# Designing a two-helix minibinder against a DUF2935 protein

The target was a DUF2935 domain-containing protein from Bacilli, or possibly one domain of it.

Target sequence: MNYWMNAIIDRLETAYRTRFNMKASLVFLNDAHQDSIELVKQMGSEANQDCKEFLDLFMSTRDLFIQQLVDRYPSNYHDVEVQIEKLKTYSI

Its site was mostly helical, mixing nonpolar patches with polar and charged side chains. The binder was a 63-residue miniprotein that presented two helices and their connecting loop to this surface.

Starting design: MPAARRRRFGLSPEERRRVARKAERWSRDLRRLLAGDSDPSPEELLAIKRRMDEFLRLAFGDD

Predicted structure:
């Protein structure tokens, strides 16, 4: 189980739970962003395929989340929740 | 070869550390902004998204 993948997932879940407070959720997204930089630093140039797929899905999830904040349309957060659950499959 | 092309196929350890330091400073600045009284505007939110993408893509490379 990768420490940084779990940290990113925890930050995303916390951001999701606070999604109606824009500044709070952005703080947690910012923490997830820093954790993702730490993950890349640990993986080096030999990062495995699962790490690359995890990071791609994380970036997609983060971008979708921020777009929901821009659009102020909370009905689209279900897709964010689905993607967070998919991220959990990489930490097995 | 242009430096941007080499970043697409991976960064040296020194280049990764440099990107990580810039990202850390940017994240501290963002946290300070978020501690303020007003919410970010839609334009600021899109800029935040773009910066996070730029830092992670540089740190991650094309692999």
């Amino acid at each position: 189980m990768n420490y940084w993948m779990n940290a990113i997932i925890d930050r995303l879940e916390t951001a999701y739970r606070t999604r109606f407070n824009m500044k709070a959720s952005l703080v947690f997204l910012n923490d997830a962003h820093q954790d993702s930089i730490e993950l890349v630093k640990q993986m080096g140039s030999e990062a495995n395929q699962d790490c690359k797929e995890f990071l791609d899905l994380f970036m997609s999830t983060r971008d979708l989340f921020i777009q929901q904040l821009v659009d102020r349309y909370p009905s689209n957060y279900h897709d964010v929740e689905v993607q967070i659950e998919k991220l959990k499959t990489y930490s097995i | 070869m242009p430096a941007a092309r080499r970043r697409r196929f991976g960064l040296s350890p020194e280049e990764r550390r440099r990107v990580a330091r810039k990202a850390e400073r940017w994240s501290r600045d963002l946290r300070r902004l978020l501690a303020g009284d007003s919410d970010p505007s839609p334009e600021e939110l899109l800029a935040i998204k773009r910066r996070m993408d730029e830092f992670l893509r540089l740190a991650f490379g094309d692999d």

All structures here were modelled, and every gain, loss or tie in binding is a computed estimate, not a measurement. Each variant was built from, and compared with, the best design so far, called the incumbent. Changes always refer to binder residues.

## The helix ends and the loops

The first variant was R31G/L34N/F60S. In helix 1, R31 had formed a salt bridge with target D31, and L34 had rested on target L26 and V27; in helix 2, F60 had leaned on target L55. The changes yielded a binder predicted to grip far less firmly than the incumbent, with no reliable placement on the target. Losing a charge pair and nonpolar bulk together was a plausible cause, though no change could be singled out.

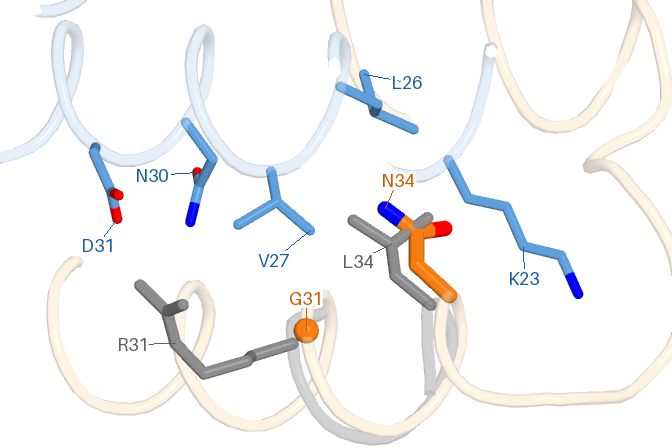
L34N and R31G near target K23, L26, V27, N30 and D31, with old side chains gray, new ones orange and target residues blue. In every panel, a dashed line is a polar contact in that particular model; the text follows the consensus of the predictions, so the two can differ.

M1S altered the binder's flexible N-terminus, where methionine had made no lasting contact with the target. Predicted affinity was maintained. Serine made none either, which suggested that this position lay outside the interface.

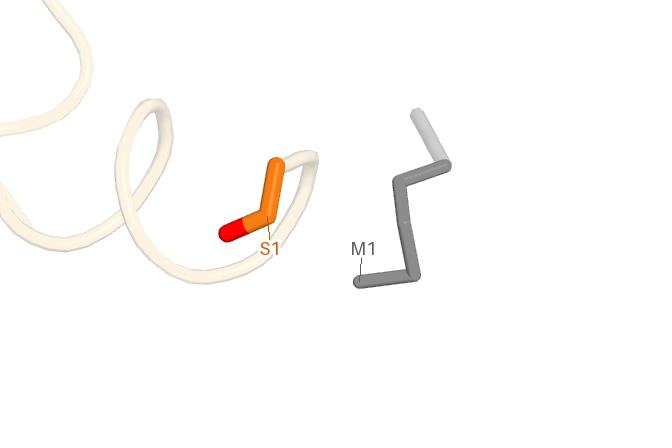
M1S, with the old binder laid onto the new pose and no target residue near enough to draw.

D39N/D53G/D63E changed three binder aspartates. D39, in the connecting loop, had touched target M22. D53, in helix 2, had paired with target R62 while sitting near the like charge of target D63. The binder's own terminal D63 had no steady partner. With these changes, the binder was predicted to grip far worse, and its position became uncertain. Glycine may have loosened helix 2 while removing the link to target R62, but it was not tested alone.

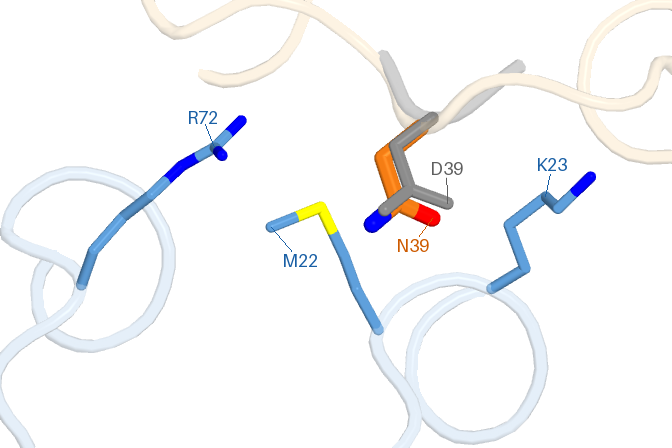
D39N beside target M22, K23 and R72.

W26L/D39Q/F60V replaced the helix 1 tryptophan lying against target H33, the loop aspartate on target M22 and the phenylalanine on target L55. In the computational screen, the combination was predicted to weaken binding greatly, and no dependable complex emerged. Leucine and valine kept nonpolar character but offered less surface than the rings they replaced, so they may have left gaps.

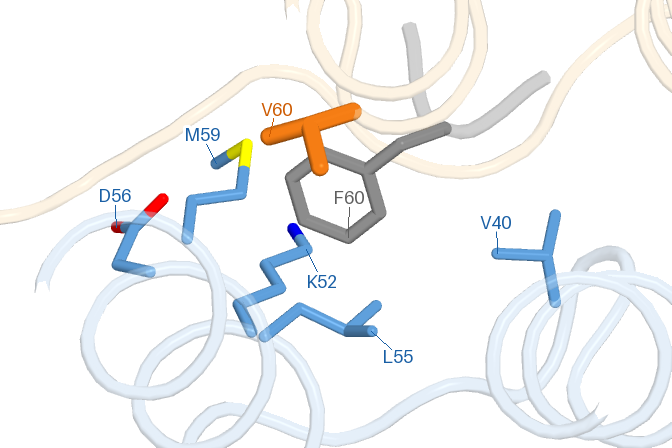
F60V among target V40, K52, L55, D56 and M59.

## The charged flanks of the interface

K49E reversed a charge in helix 2, where lysine had lain along target D63 and I66. With it included, the binder was expected to underperform the incumbent by a wide margin, and it could not be placed with confidence. Lysine offers a hydrocarbon stem to isoleucine and a positive tip to an acidic neighbor. Glutamate shortened that stem and probably repelled target D63.

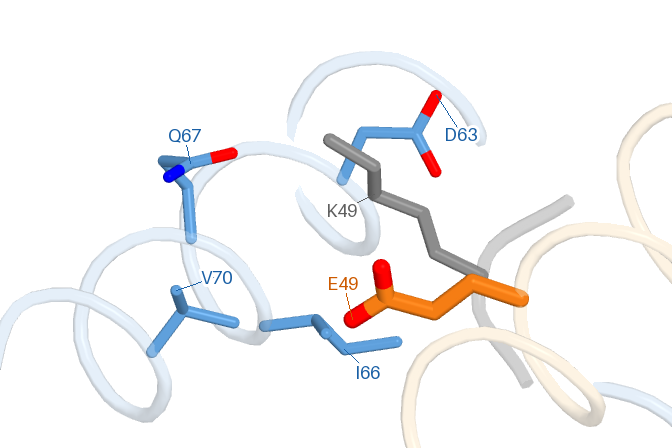
K49E, laid onto the earlier design's pose, near target D63, I66, Q67 and V70.

R16E reversed a charge early in helix 1, where arginine had reached the target's loop at G44. It yielded a binder modelled to hold far less firmly, with no trustworthy docking. The original contact did not explain so large a loss, although a shorter, acidic side chain may have covered this edge poorly.

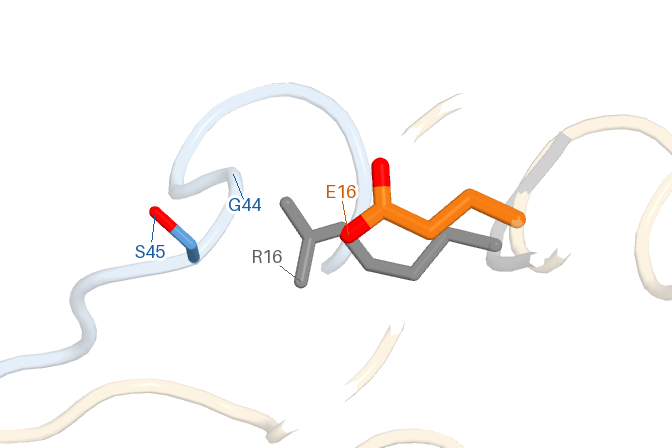
R16E near target G44 and S45.

A20E/K49E/D53N combined the lysine reversal with changes to A20, which had sat against target K41 from helix 1, and D53, the partner of target R62. The variant's predicted affinity decreased sharply, and its binding mode was unresolved. Since K49E alone had produced a comparable loss, the result said little about its companions.

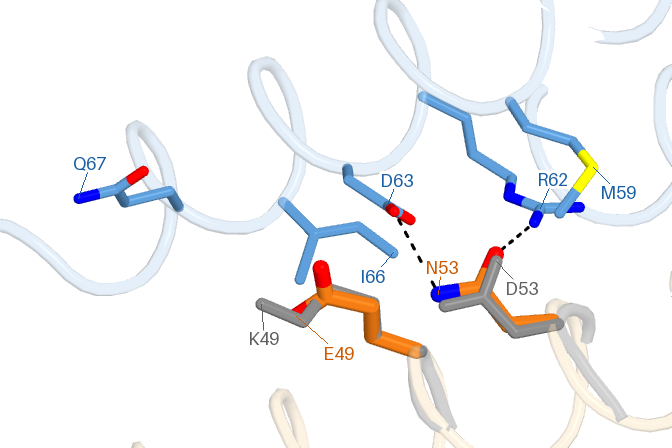
K49E and D53N near target M59, R62, D63, I66 and Q67.

In E24Q/K49M/F55E, binder E24 had been near the like charge of target E38, K49 had contacted target D63 and I66, and F55 had only grazed target H33 and I37. With these changes, the modelled grip was far worse, and no convincing arrangement was found. Any relief from neutralizing E24 was evidently outweighed. Methionine lacked lysine's positive tip, and glutamate at 55 may have disturbed the binder's own hydrophobic packing.

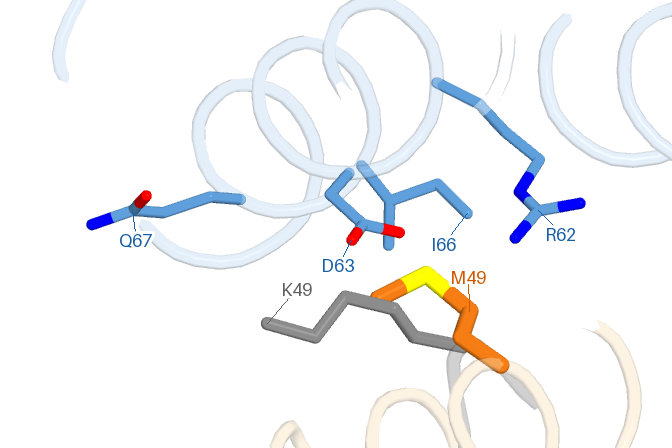
K49M near target R62, D63, I66 and Q67.

## The middle and end of helix 1

W26Y/L34K/D63F changed the tryptophan on target H33, the leucine on target L26 and V27, and the binder's unengaged last residue. The screen predicted much weaker binding and gave no credible complex. Tyrosine preserved an aromatic ring, but lysine brought charge to a nonpolar patch near target K23. That made L34K a reasonable, though unproven, suspect.

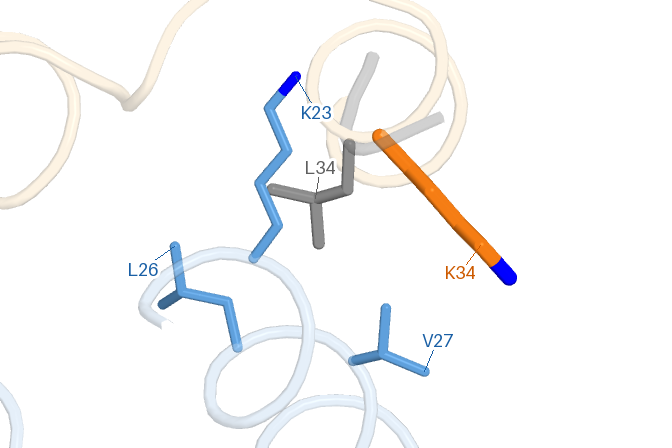
L34K beside target K23, L26 and V27.

A23Q/W26Q/S38W again replaced the tryptophan facing target H33, along with A23, which had brushed target Q34 and I37, and loop residue S38, which had skimmed target K23. Carrying these changes, the binder was expected to fall far behind the incumbent, and it found no settled position. Larger residues at 23 and 38 could have crowded the interface, while glutamine at 26 gave up a broad aromatic face.

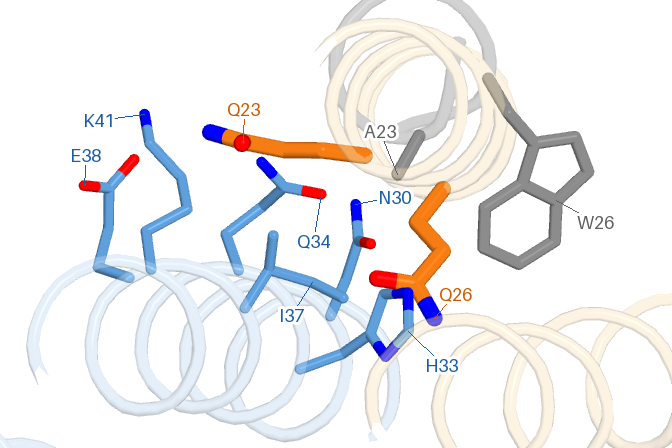
A23Q and W26Q, laid onto the earlier design's pose, near target N30, H33, Q34, I37, E38 and K41.

L30G removed the helix 1 side chain that had rested on target N30. It yielded a binder with a far looser predicted grip and no reliable orientation. Leucine probably filled this central space closely despite its polar partner, and glycine would both empty the space and destabilize the helix.

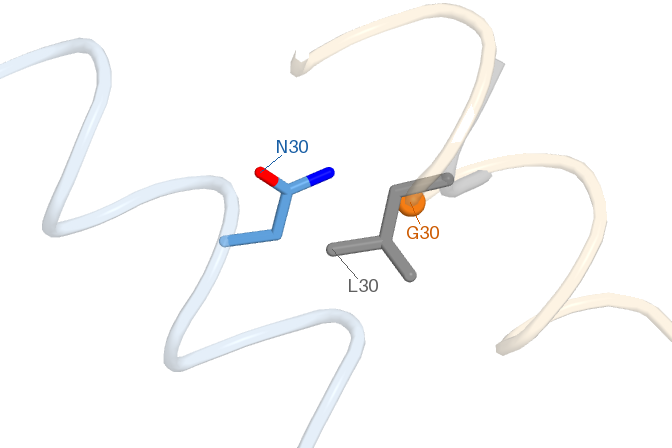
L30G, laid onto the earlier design's pose, facing target N30.

## The target-facing side of helix 2

D53N by itself neutralized the aspartate that had bridged to target R62 close to target D63. Predicted affinity increased, and this variant became the incumbent. Asparagine hydrogen-bonded to both target residues. An amide can accept a bond from arginine and donate one to aspartate, so it likely suited this mixed pair better than a charge that attracted one and repelled the other. The result also pointed away from D53N as the cause of the loss in A20E/K49E/D53N.

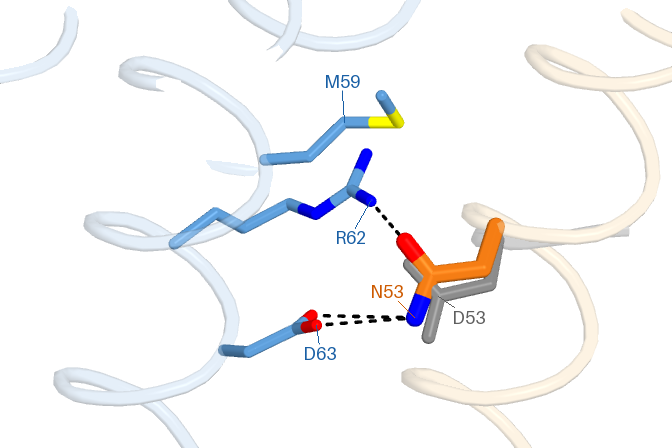
D53N near target M59, R62 and D63.

L45I reshaped the leucine at the start of helix 2, which had nestled among target M22, L26, L69 and V70. With it, the binder was predicted to grip about the same, and leucine was retained. Isoleucine kept those neighbors except L69. Binder L34 and S38 gained backbone hydrogen bonds to target K23, and D39 a salt bridge to it, while binder P40 left target L26 and K49 lost a hydrogen bond to target Q67. These shifts apparently balanced out.

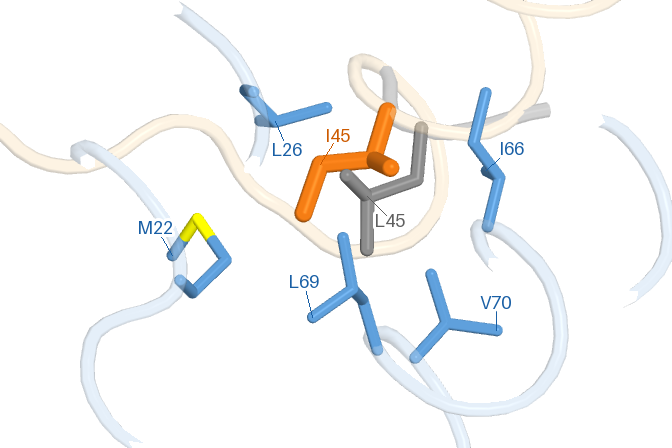
L45I among target M22, L26, I66, L69 and V70.

## The outer edges of the site

G10P/R16F/A20E changed the binder's N-terminal region. Loop residue G10 had made no steady contact, R16 had touched target G44 and hydrogen-bonded to its backbone, and A20 had sat against target K41. The screen predicted stronger binding, and all three changes were carried forward alongside D53N.

Proline now met target G44, phenylalanine lay across target I37, V40 and K41, and glutamate formed a salt bridge with target K41, despite the nearby like charge of target E38. Elsewhere, binder L56 lost touch with target F58, and binder F60 with target K52. Nonpolar burial, a new charge pair and a stiffer loop could each have helped, but their shares were not separable.

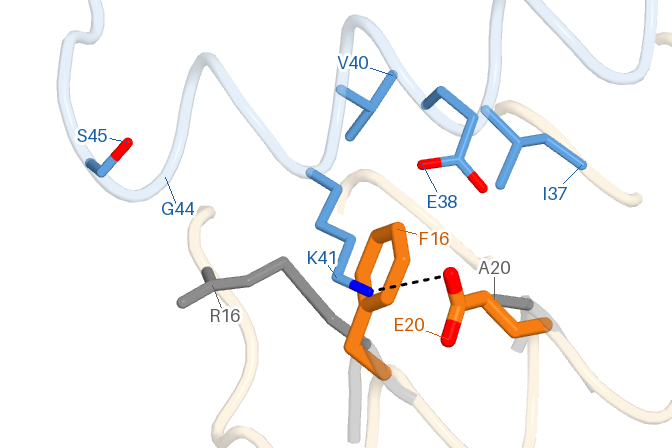
R16F and A20E near target I37, E38, V40, K41, G44 and S45.

F16M/L30F/P40L replaced the new phenylalanine on target I37, V40 and K41, the leucine on target N30 and the loop proline on target L26. With this set included, the binder was expected to underperform the incumbent, which was kept.

Methionine retained only target K41, F30 spread over target L26, V27 and N30, and L40 touched target K23 instead of L26. Binder W26 left target H33 and hydrogen-bonded to target N30, while binder S27 lost its backbone bond to N30. Binder L34 and S38 gained backbone bonds to target K23, and E20 moved away from target E38. Those gains apparently did not offset the lost aromatic contacts and a possible shift of helix 1.

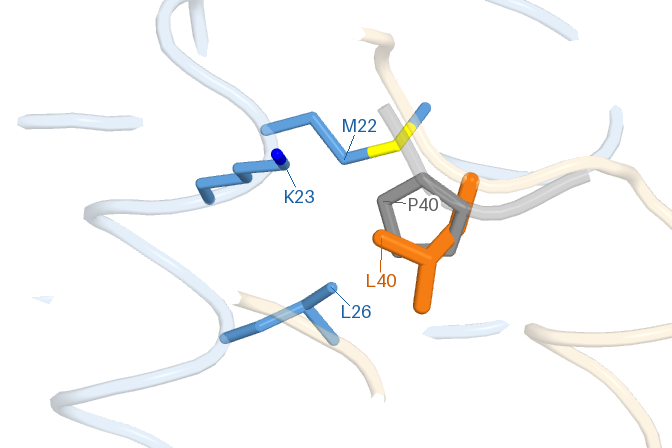
P40L near target M22, K23 and L26.

E20N/L30S/L45W changed the glutamate paired with target K41, the leucine on target N30 and the leucine among target M22, L26, L69 and V70. The changes yielded a binder predicted to hold far less firmly, without a dependable bound structure. Serine probably left a gap, as glycine had, while tryptophan may have overfilled its pocket and asparagine could not form the salt bridge.

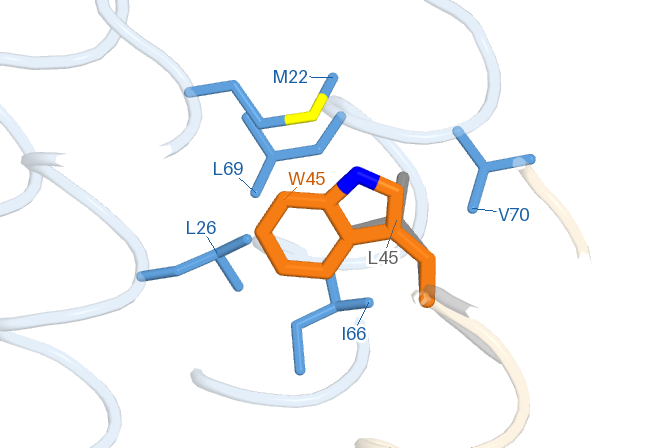
L45W, laid onto the earlier design's pose, among target M22, L26, I66, L69 and V70.

F60M replaced the ring at the end of helix 2, which in the incumbent lay on target V40 and L55. The variant's predicted affinity increased, and the change was kept. Methionine held the same partners, while binder L56 gained target L55 and regained F58, and binder A59 lost target V40. A long, flexible nonpolar side chain perhaps let the helix settle more closely, reaching surface that serine and valine, tried only in combinations, could not.

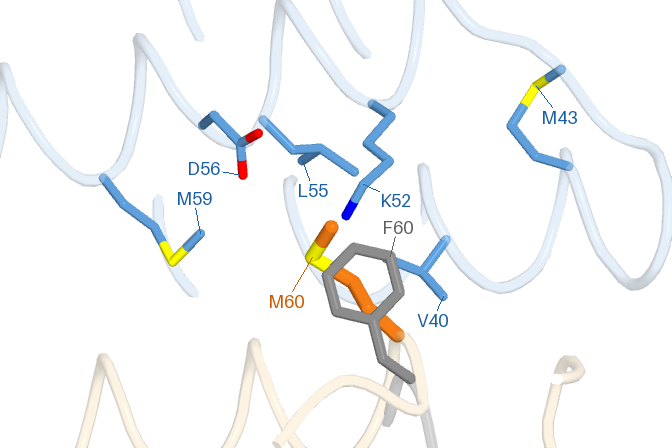
F60M among target V40, M43, K52, L55, D56 and M59.

## The assembled interface

The best design overall carried G10P/R16F/A20E/D53N/F60M. It was predicted to bind far better than the starting design, with a confidently modelled interface.

Final design: MPAARRRRFPLSPEEFRRVERKAERWSRDLRRLLAGDSDPSPEELLAIKRRMNEFLRLAMGDD

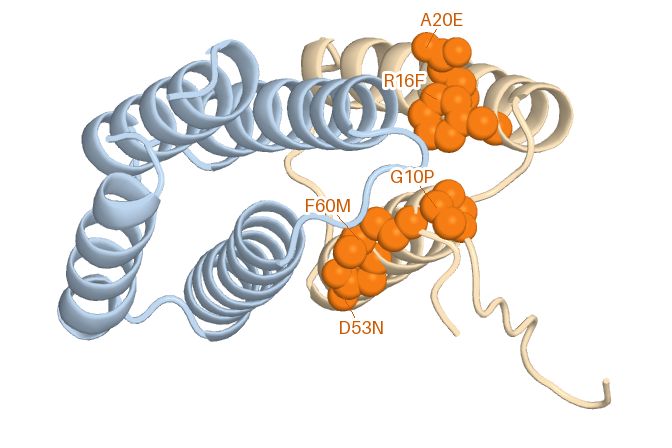
The final complex, with the target pale blue, the binder pale orange and side chains that differ from the start as orange spheres.

## What the predictions favored at this site

The predictions favored well-fitted nonpolar side chains along both binder helices: leucine at 30 against target N30, leucine or isoleucine at 45 in the pocket around target M22, L26 and V70, and methionine at 60 on target V40 and L55. Phenylalanine at 16, over target I37, V40 and K41, was favored as part of a set with P10 and E20. Binder W26 on target H33 and L34 on target L26 and V27 also appeared worth keeping, though they were changed only in combinations. Binder M52 and L56 made broad contacts but were never varied.

Among polar positions, the models favored lysine at 49 beside target D63 and neutral asparagine at 53 bonding to target R62 and D63. The final model also paired binder E20 with target K41, R31 with target D31 and D62 with target K52, although none of these bridges was tested alone.

The clearest things to avoid, by these predictions, were glutamate at binder positions 16 or 49 and glycine at 30. Combinations suggested further caution about small residues at 60, polar ones at 34 and large aromatics at 30 or 45.